# Mutating a nanobody against NreC

The nanobody in this study covered a largely helical surface of the oxygen regulatory protein NreC from Actinomycetes, where hydrophobic patches lay among charged side chains. All structures and binding outcomes here were computed, not measured.

Target sequence: MATNDAVFSPRLAGFVLDAFSGSIDVASIDEDLDRLSQREREVMKLIARGYSYKEVAKELFISIKTVETHVSSVLRKLQLSNRYQLTKWATDRKLV

Starting nanobody: EVQLVESGGGLVQAGGSLRLSCVASGIITGSYLMAWYRQPPGNERDWVATIAGSKTKYADSVKGRFTVSRDNAKNTLYLQMNSLEPEDTATYYCWDRLFNIWGQGTLVTVSS

Here is the predicted structure of the unmutated complex.
């Protein structure tokens, strides 16, 4: 039920998981993830796990150019400068 | 398309056991943080258990009776439920944090 799902927000789920993060506010993580599309989250996951752009493209059945576009969008939305900062960001937040 | 599908629910006598499965399909490859929730009839959806990497956490009401685990090769999250009580009656849902998606749920009914 969509109304019940809205009341049962993933942000509340993230709140009960704060013991895993220690130093990072779980609610802040949920807000950052809300900015990303599903495809952007897939690209972020693979990049943070060390996949090259070519490997990401192969895994997701998209072009390398499309991967670059998604990475650029993710970096902009998260206010990060490069893929290494993205990897650290995702790892610190237990997303990968 | 990324989807979660729960299964394994059913009718069980108090004191019994069930194992729930949540299969991830689509492009979810090795999610880091997943959780189980449950919604008792007429009530809010409550947190049950979380797995993050190799670490697990449980709601107080299920500690010692429920065990969350996963098989990354099968993209499957499990919930082993032992010593079931009527209060455990609920629709059980799995959730993936990174994709913020839920399964359709699987009904567990525990009779006295």
């Amino acid at each position: 039920m969509a109304t019940n799902d809205a009341v049962f927000s993933p942000r509340l789920a993230g709140f009960v998981l704060d013991a895993f993060s220690g130093s990072i506010d779980v609610a802040s993580i949920d807000e950052d993830l809300d900015r990303l599309s599903q495809r952007e989250r897939e690209v972020m996951k693979l990049i943070a796990r060390g996949y090259s752009y070519k490997e990401v493209a192969k895994e997701l059945f998209i072009s390398i150019k499309t991967v670059e576009t998604h990475v650029s969008s993710v970096l902009r939305k998260l206010q990060l400068s490069n893929r290494y900062q993205l990897t650290k960001w995702a790892t610190d937040r237990k997303l990968v | 398309e990324v989807q979660l599908v729960e299964s394994g629910g059913g009718l069980v006598q108090a004191g019994g056991s069930l194992r729930l499965s949540c299969v991830a399909s689509g492009i979810i490859t090795g999610s880091y943080l997943m959780a189980w929730y449950r919604q008792p009839p007429g009530n809010e959806r409550d947190w049950v258990a979380t797995i993050a990497g190799s670490k697990t956490k449980y709601a107080d009401s299920v500690k010692g009776r429920f065990t969350v685990s996963r098989d990354n090769a099968k993209n499957t999250l499990y919930l082993q439920m032992n010593s079931l009580e009527p209060e455990d009656t609920a629709t059980y849902y799995c959730w993936d944090r990174l994709f913020n998606i839920w399964g359709q749920g699987t009904l567990v009914t525990v009779s006295s």

Residues are numbered sequentially along each chain, not by an antibody scheme. Each design added mutations to the best binder so far, called the reference, and was compared with it.

## 1. I27V/I28F/N100E

In the binder's CDR1, Ile27 packed on the target's Leu60 and Ile28 grazed its Lys45. Asn100, in CDR3, lightly touched the target's Pro10 and Arg41. Predicted binding by the I27V/I28F/N100E variant far surpassed that of the starting design, making it the reference.

The binder shifted, and its Glu100 formed salt bridges with the target's Arg11 and Arg41, despite lying near the like-charged Asp34. Binder Val2 gained packing on target Glu42, while Val27 and Phe28 made only light contact. Charge pairing probably helped, though no mutation was tested alone.

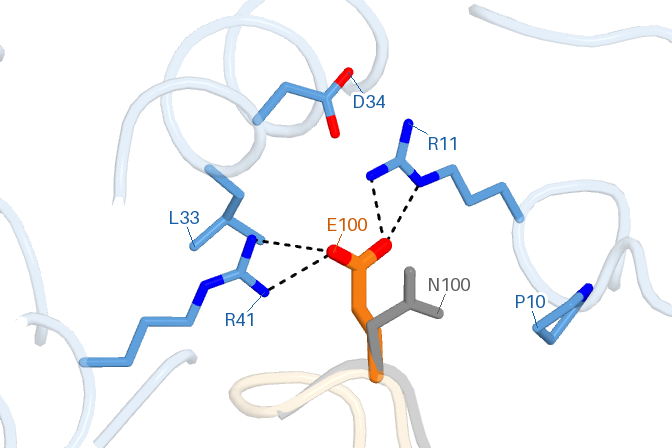
N100E near target Arg11, Asp34 and Arg41, with the old side chain gray, the new one orange and target residues blue. Throughout, dashed lines are the polar contacts of just the one model drawn; the text counts only contacts that most of the models share.

## 2. Y32R/A52L/K55R

The binder's Tyr32, in CDR1, packed on the target's Lys94 and Val96, while Ala52 and Lys55, in CDR2, had no steady contact. This variant was predicted to leave the binder far less able to bind. It had no reliable pose, so contacts could not explain why.

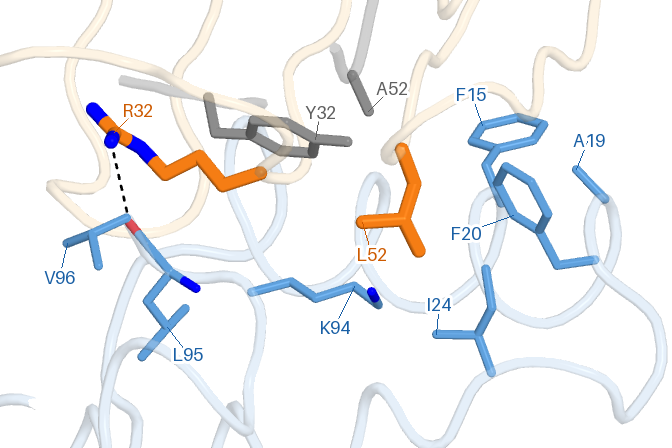
Y32R and A52L near target Phe20, Lys94 and Val96.

## 3. Y32R/A52L

This design kept the binder's Lys55 but again replaced Tyr32, which lay against target Lys94 and Val96, and the uninvolved Ala52. It was predicted to be a far worse binder than the reference. Its placement was again uncertain, so K55R was not required for the loss.

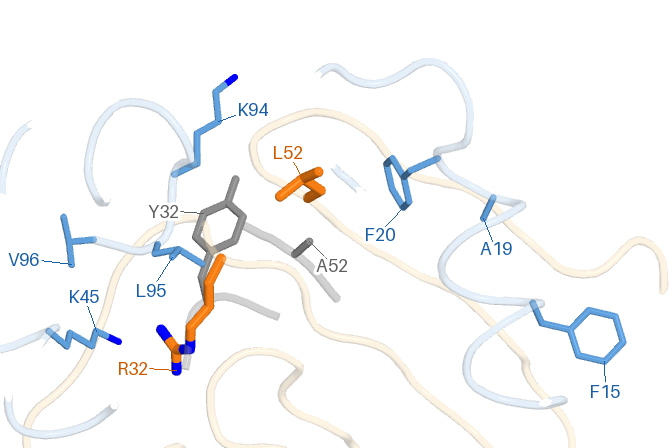
Y32R and A52L beside target Phe20, Lys94 and Leu95.

## 4. R97D/F99I/I101N

In CDR3, the binder's Arg97 formed a salt bridge with target Asp30, close to target Arg11. Binder Phe99 packed on the target's Gln38, Arg41, Glu42 and Lys45, and Ile101 brushed Gln38. The predicted result was a large setback.

No dependable pose emerged. Reversing the charge opposite Asp30 and removing a broad aromatic ring were both plausible causes.

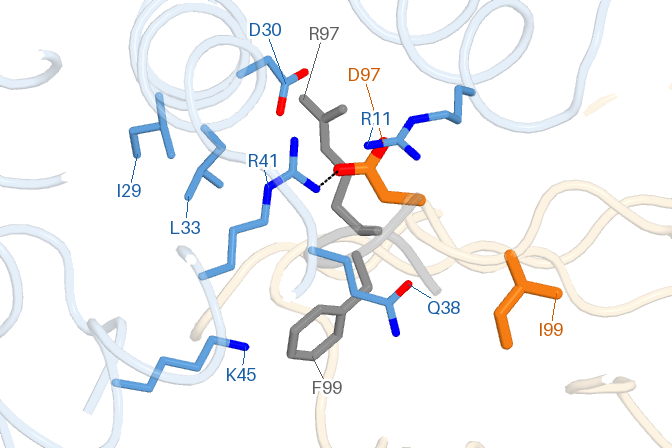
R97D and F99I near target Asp30, Gln38 and Arg41.

## 5. G30S/S31A/L98Y

The backbone of binder Gly30 hydrogen-bonded to the target's Lys45 and Arg49, which Ser31 grazed. Binder Leu98 packed on target Arg41 and Lys45 and made a backbone hydrogen bond to Arg41. Modelling indicated severely impaired binding.

Tyr98 reached further, to the target's Leu33, Met44 and Leu95, but the pose moved. Ser30 lacked the glycine's hydrogen bonds, and binder Tyr32 traded target Lys94 and Val96 for other partners. The larger ring may have displaced the binder: broader contact at one position did not ensure a better overall fit.

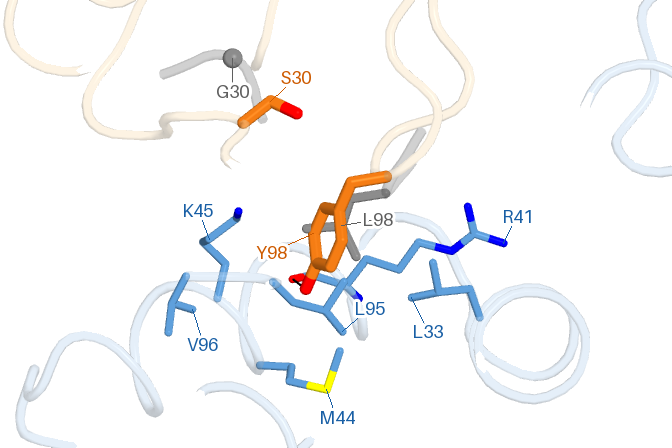
L98Y and G30S near target Arg41, Met44 and Lys45.

## 6. S31T/K57E/L98N

Binder Ser31 lightly touched target Lys45, Arg49 and Leu95, Lys57 in CDR2 skimmed target Asp18, and Leu98 rested on target Arg41 and Lys45. Predicted binding trailed far behind that of the reference.

The binder could not be placed with confidence. Polar asparagine may have suited the hydrocarbon stems of those basic residues poorly, and Glu57 may have been repelled by Asp18.

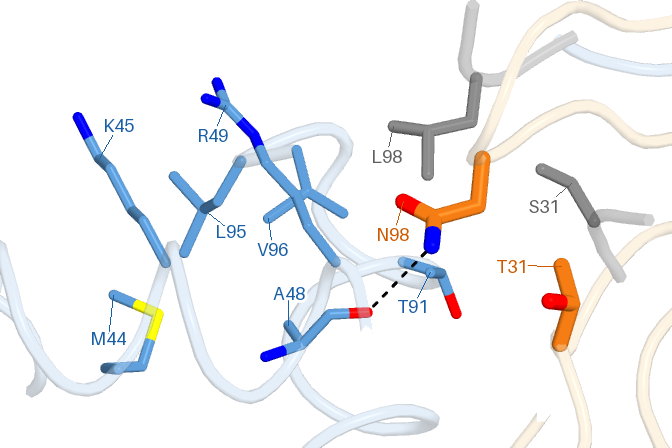
L98N and S31T near target Met44, Lys45 and Leu95.

## 7. Y32R/K55R

With Ala52 retained, this design replaced the binder's Tyr32, packed on target Lys94 and Val96, and its Lys55, which had no steady partner. The binder was expected to be much less able to bind. No reliable pose was found. Every Y32R combination on this reference had behaved that way, suggesting that the tyrosine mattered in this setting.

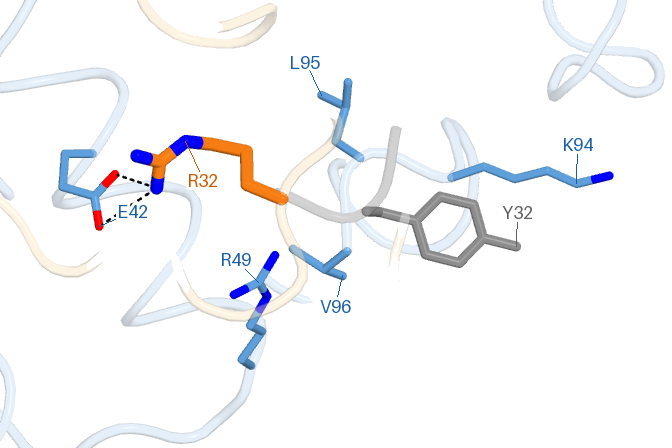
Y32R near target Lys94, Leu95 and Val96.

## 8. A52L/K55R

Here Tyr32 stayed, and only the binder's Ala52 and Lys55 changed, neither having steady target contact. The variant was predicted to be a much poorer binder than the reference.

It adopted a shifted pose, with both new side chains on the target's Phe20 and Leu52 also on its Lys94. These added contacts did not explain the loss.

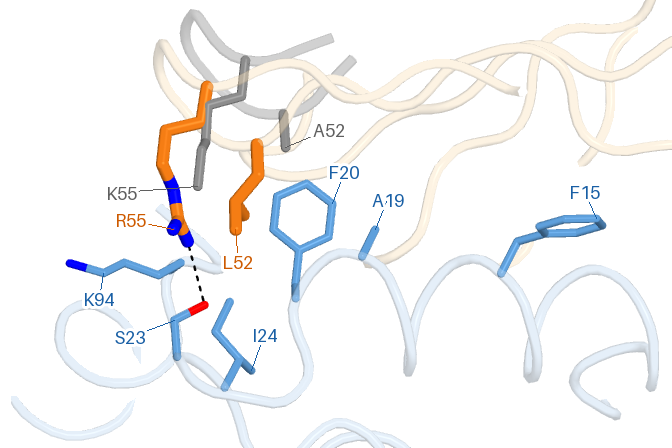
K55R and A52L near target Phe20 and Lys94.

## 9. Y32N/L33T/F99W

Binder Tyr32 packed on target Lys94 and Val96, binder Leu33 grazed target Val16 and Lys94, and Phe99 covered the target's helix from Gln38 to Lys45. The computed outcome was a major setback.

The pose was unresolved. Smaller polar residues may have weakened CDR1 packing, or tryptophan may have fitted the helix poorly.

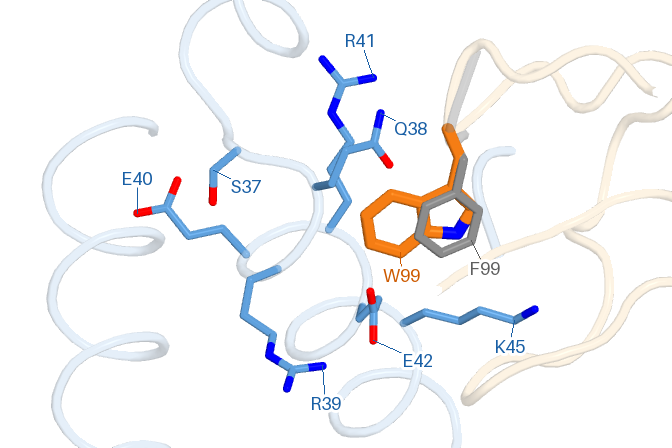
F99W laid onto the reference pose, near target Gln38, Arg41 and Glu42.

## 10. V27I/F28I/G30L

This design restored the binder's original isoleucines and replaced Gly30. Val27 had brushed target Glu59, Leu60 and Phe61, Phe28 had grazed target Lys45, and Gly30 had hydrogen-bonded to Lys45 and Arg49. Modelling indicated essentially unaltered binding, and the reference stayed.

Ile28 packed on target Glu42, and Leu30 kept the backbone bond to Arg49, which needs no particular side chain. Since reverting positions 27 and 28 cost little here, N100E became the likelier source of the first gain.

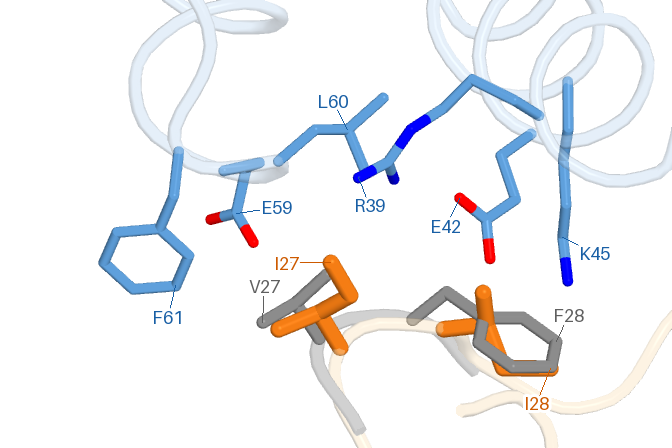
V27I and F28I near target Glu42, Glu59 and Leu60.

## 11. Y32Q/T50G/F99Y

Binder Tyr32 lay on target Lys94 and Val96, Thr50 in CDR2 had no steady contact, and Phe99 lay across target Gln38, Arg41, Glu42 and Lys45. Predicted binding fell far short of that of the reference.

No trustworthy pose emerged. Tyrosine adds only a hydroxyl to phenylalanine, but the accompanying mutations prevented blaming that group.

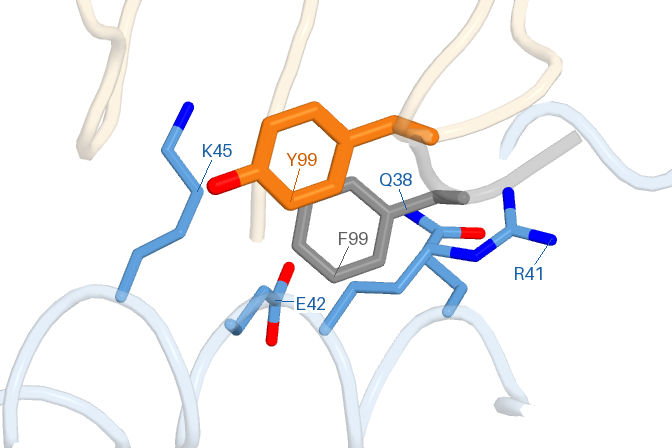
F99Y near target Gln38, Arg41, Glu42 and Lys45.

## 12. W95F/R97N

In the binder's CDR3, Trp95 packed on target Pro10 and Arg97 paired with target Asp30. The mutations were expected to leave the binder far less able to bind.

Its position became uncertain. Short, neutral asparagine cannot form a salt bridge, and phenylalanine offers proline a smaller ring, so either could have contributed.

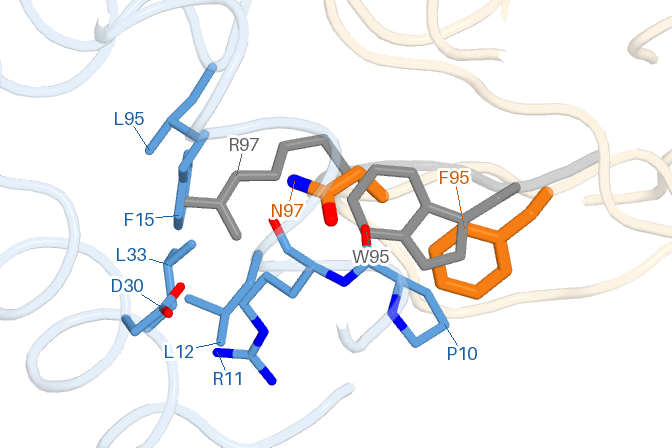
R97N and W95F near target Pro10, Arg11 and Asp30.

## 13. A52W/T56F/W95M

The binder's Ala52 and Thr56, both in CDR2, had no steady partners, whereas Trp95 rested on target Pro10. This variant was modelled as a far worse binder than the reference.

It lacked a credible pose. Losing the ring against Pro10 was one possible cause, and crowding by the new CDR2 aromatics another.

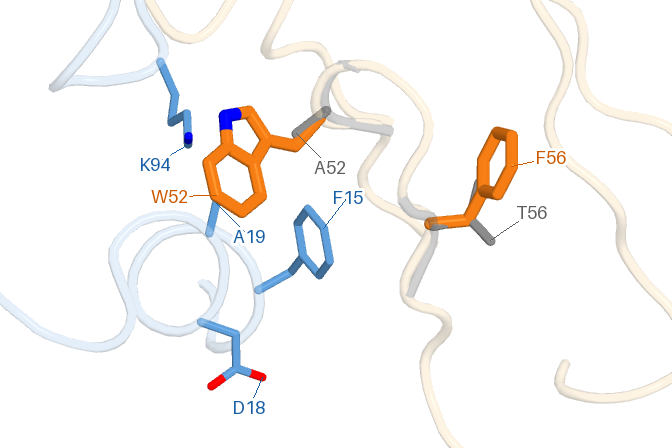
A52W and T56F laid onto the reference pose, near target Phe15, Ala19 and Lys94.

## 14. G30L/A52L/G53D

Binder Gly30 made backbone hydrogen bonds to target Lys45 and Arg49, while Ala52 and Gly53 had no steady contact. The predicted result was an improvement, and this design became the reference.

The pose shifted, and Leu30 merely grazed Lys45, but binder Phe28 now packed on the target's Glu42, Leu46 and Leu60. Leu52 met target Phe20 and Lys94, and Asp53 found no steady partner. Leu52 had made the same contacts in design 8, so the gain probably came from the combination and the way it reseated CDR1.

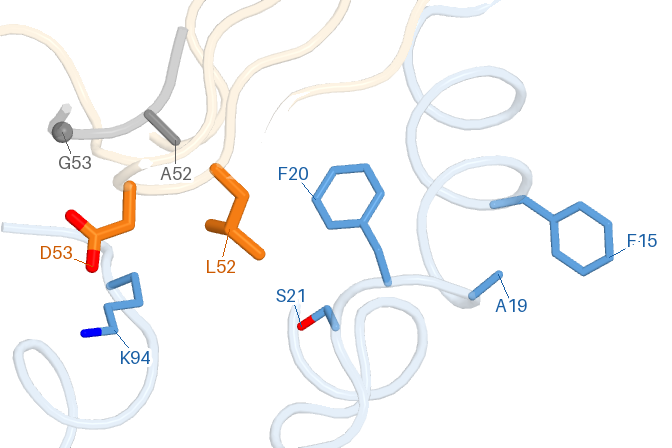
A52L and G53D near target Ala19, Phe20 and Lys94.

## 15. T29M/R97Q

In the new reference, binder Thr29 packed on target Arg49 and made a backbone hydrogen bond to Lys45, while Arg97 still paired with target Asp30. Modelling pointed to greatly impaired binding.

No reliable pose was obtained. Glutamine is long and polar but uncharged, which again suggested a need for positive charge at position 97, although Met29 could have contributed.

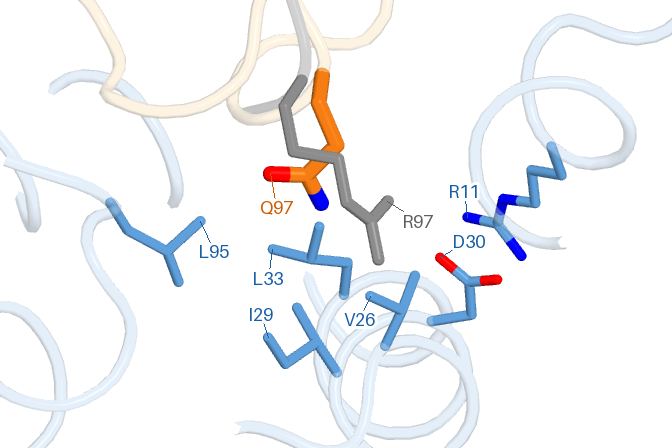
R97Q laid onto the reference pose, near target Arg11, Asp30 and Leu33.

## 16. K57I/R97P/E100T

Binder Lys57 now packed on target Val16 and Phe20. Binder Arg97 formed a salt bridge with target Asp30, as did Glu100 with target Arg11 and Arg41. Computed binding lagged far behind that of the reference.

The binder had no settled placement. These salt bridges were no longer possible, and proline may also have distorted CDR3.

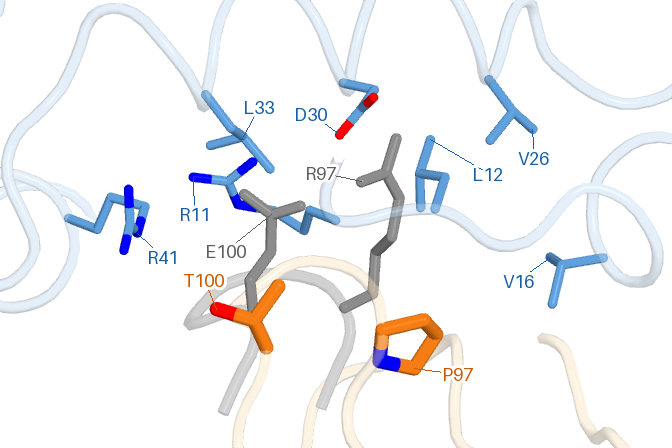
R97P and E100T near target Arg11, Asp30 and Arg41.

## 17. T29S/T50S/E100D

Binder Thr29 contacted target Lys45 and Arg49, Thr50 now packed on target Leu17, and Glu100 bridged target Arg11 and Arg41. These conservative mutations were predicted to leave the binder far less able to bind.

Ser29 kept its backbone bond to Lys45 but lost Arg49, Ser50 lost Leu17, and Asp100 reached only Arg11. Binder Val2 also left target Glu42. Each new side chain was one carbon smaller, and the lost packing and reach probably added up.

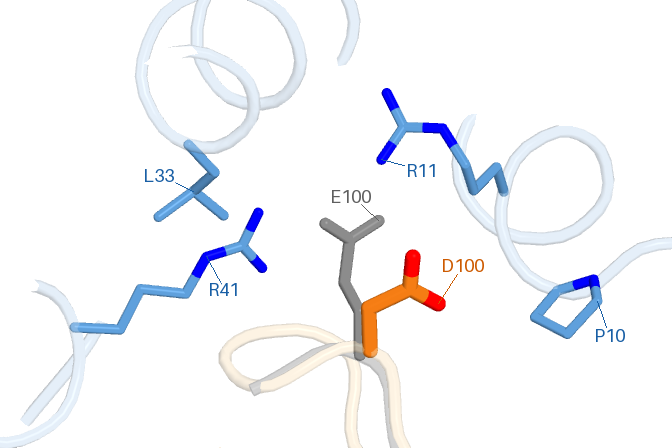
E100D near target Pro10, Arg11 and Arg41.

## 18. Y32R/K55R

The mutations of design 7 were applied to the current reference, where binder Tyr32 packed on target Lys94 and Val96, and Lys55 on target Phe20. The variant was predicted to be a better binder and became the reference.

Arg32 kept the packing and added a hydrogen bond to the backbone of Val96, despite the like charge of Lys94. Arg55 only brushed target Leu17 and Ala19, and Leu52 lost Phe20. In the binder's framework, Tyr37 and Arg45 gained packing on target Phe8, and Trp47 on target Val16. The fit established in design 14 presumably let the binder accommodate this pair.

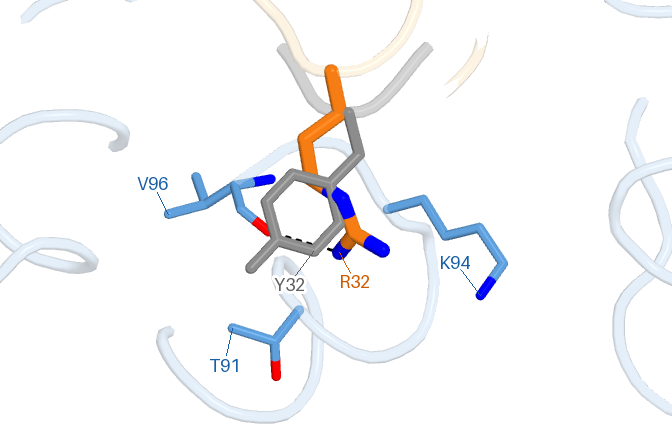
Y32R near target Thr91, Lys94 and Val96.

## What the predictions favored

Design 18 was the best overall, with a confidently modelled interface and far better predicted binding than the start. It carried I27V/I28F/G30L/Y32R/A52L/G53D/K55R/N100E.

Final nanobody: EVQLVESGGGLVQAGGSLRLSCVASGVFTLSRLMAWYRQPPGNERDWVATILDSRTKYADSVKGRFTVSRDNAKNTLYLQMNSLEPEDTATYYCWDRLFEIWGQGTLVTVSS

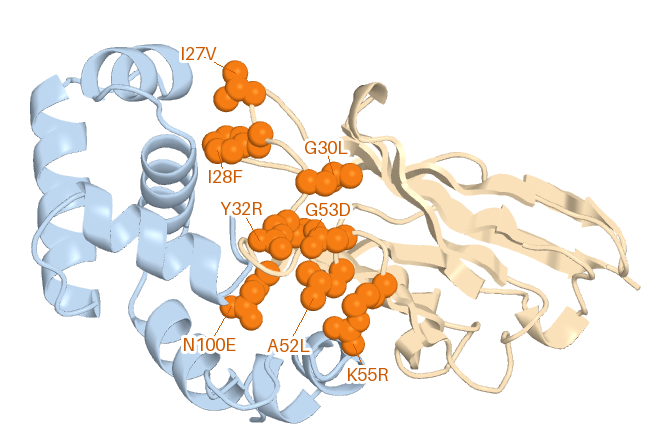
The final complex, with the target pale blue, the binder pale orange and side chains that differ from the start as orange spheres.

The predictions favored a CDR3 with complementary charges: Arg97 opposite the target's Asp30, and Glu100, long enough to reach both its Arg11 and Arg41. They also favored the binder's aromatic Trp95 on target Pro10, with aliphatic Leu98 and aromatic Phe99 on the helix bearing target Arg41 and Lys45. Every design replacing one of these five fared far worse, though always with other mutations present.

Around this core, the preferred binder placed Phe28 on target Leu46 and Leu60, Thr29 at target Lys45 and Thr50 on target Leu17, with framework aromatics covering target Phe8, Ala13 and Val16. Binder positions 32, 52 and 55 depended on context, and arginine at 32 was favored only after G30L/A52L/G53D. The changes to avoid were removing CDR3's charges, resizing its hydrophobic side chains and trimming several contact residues at once.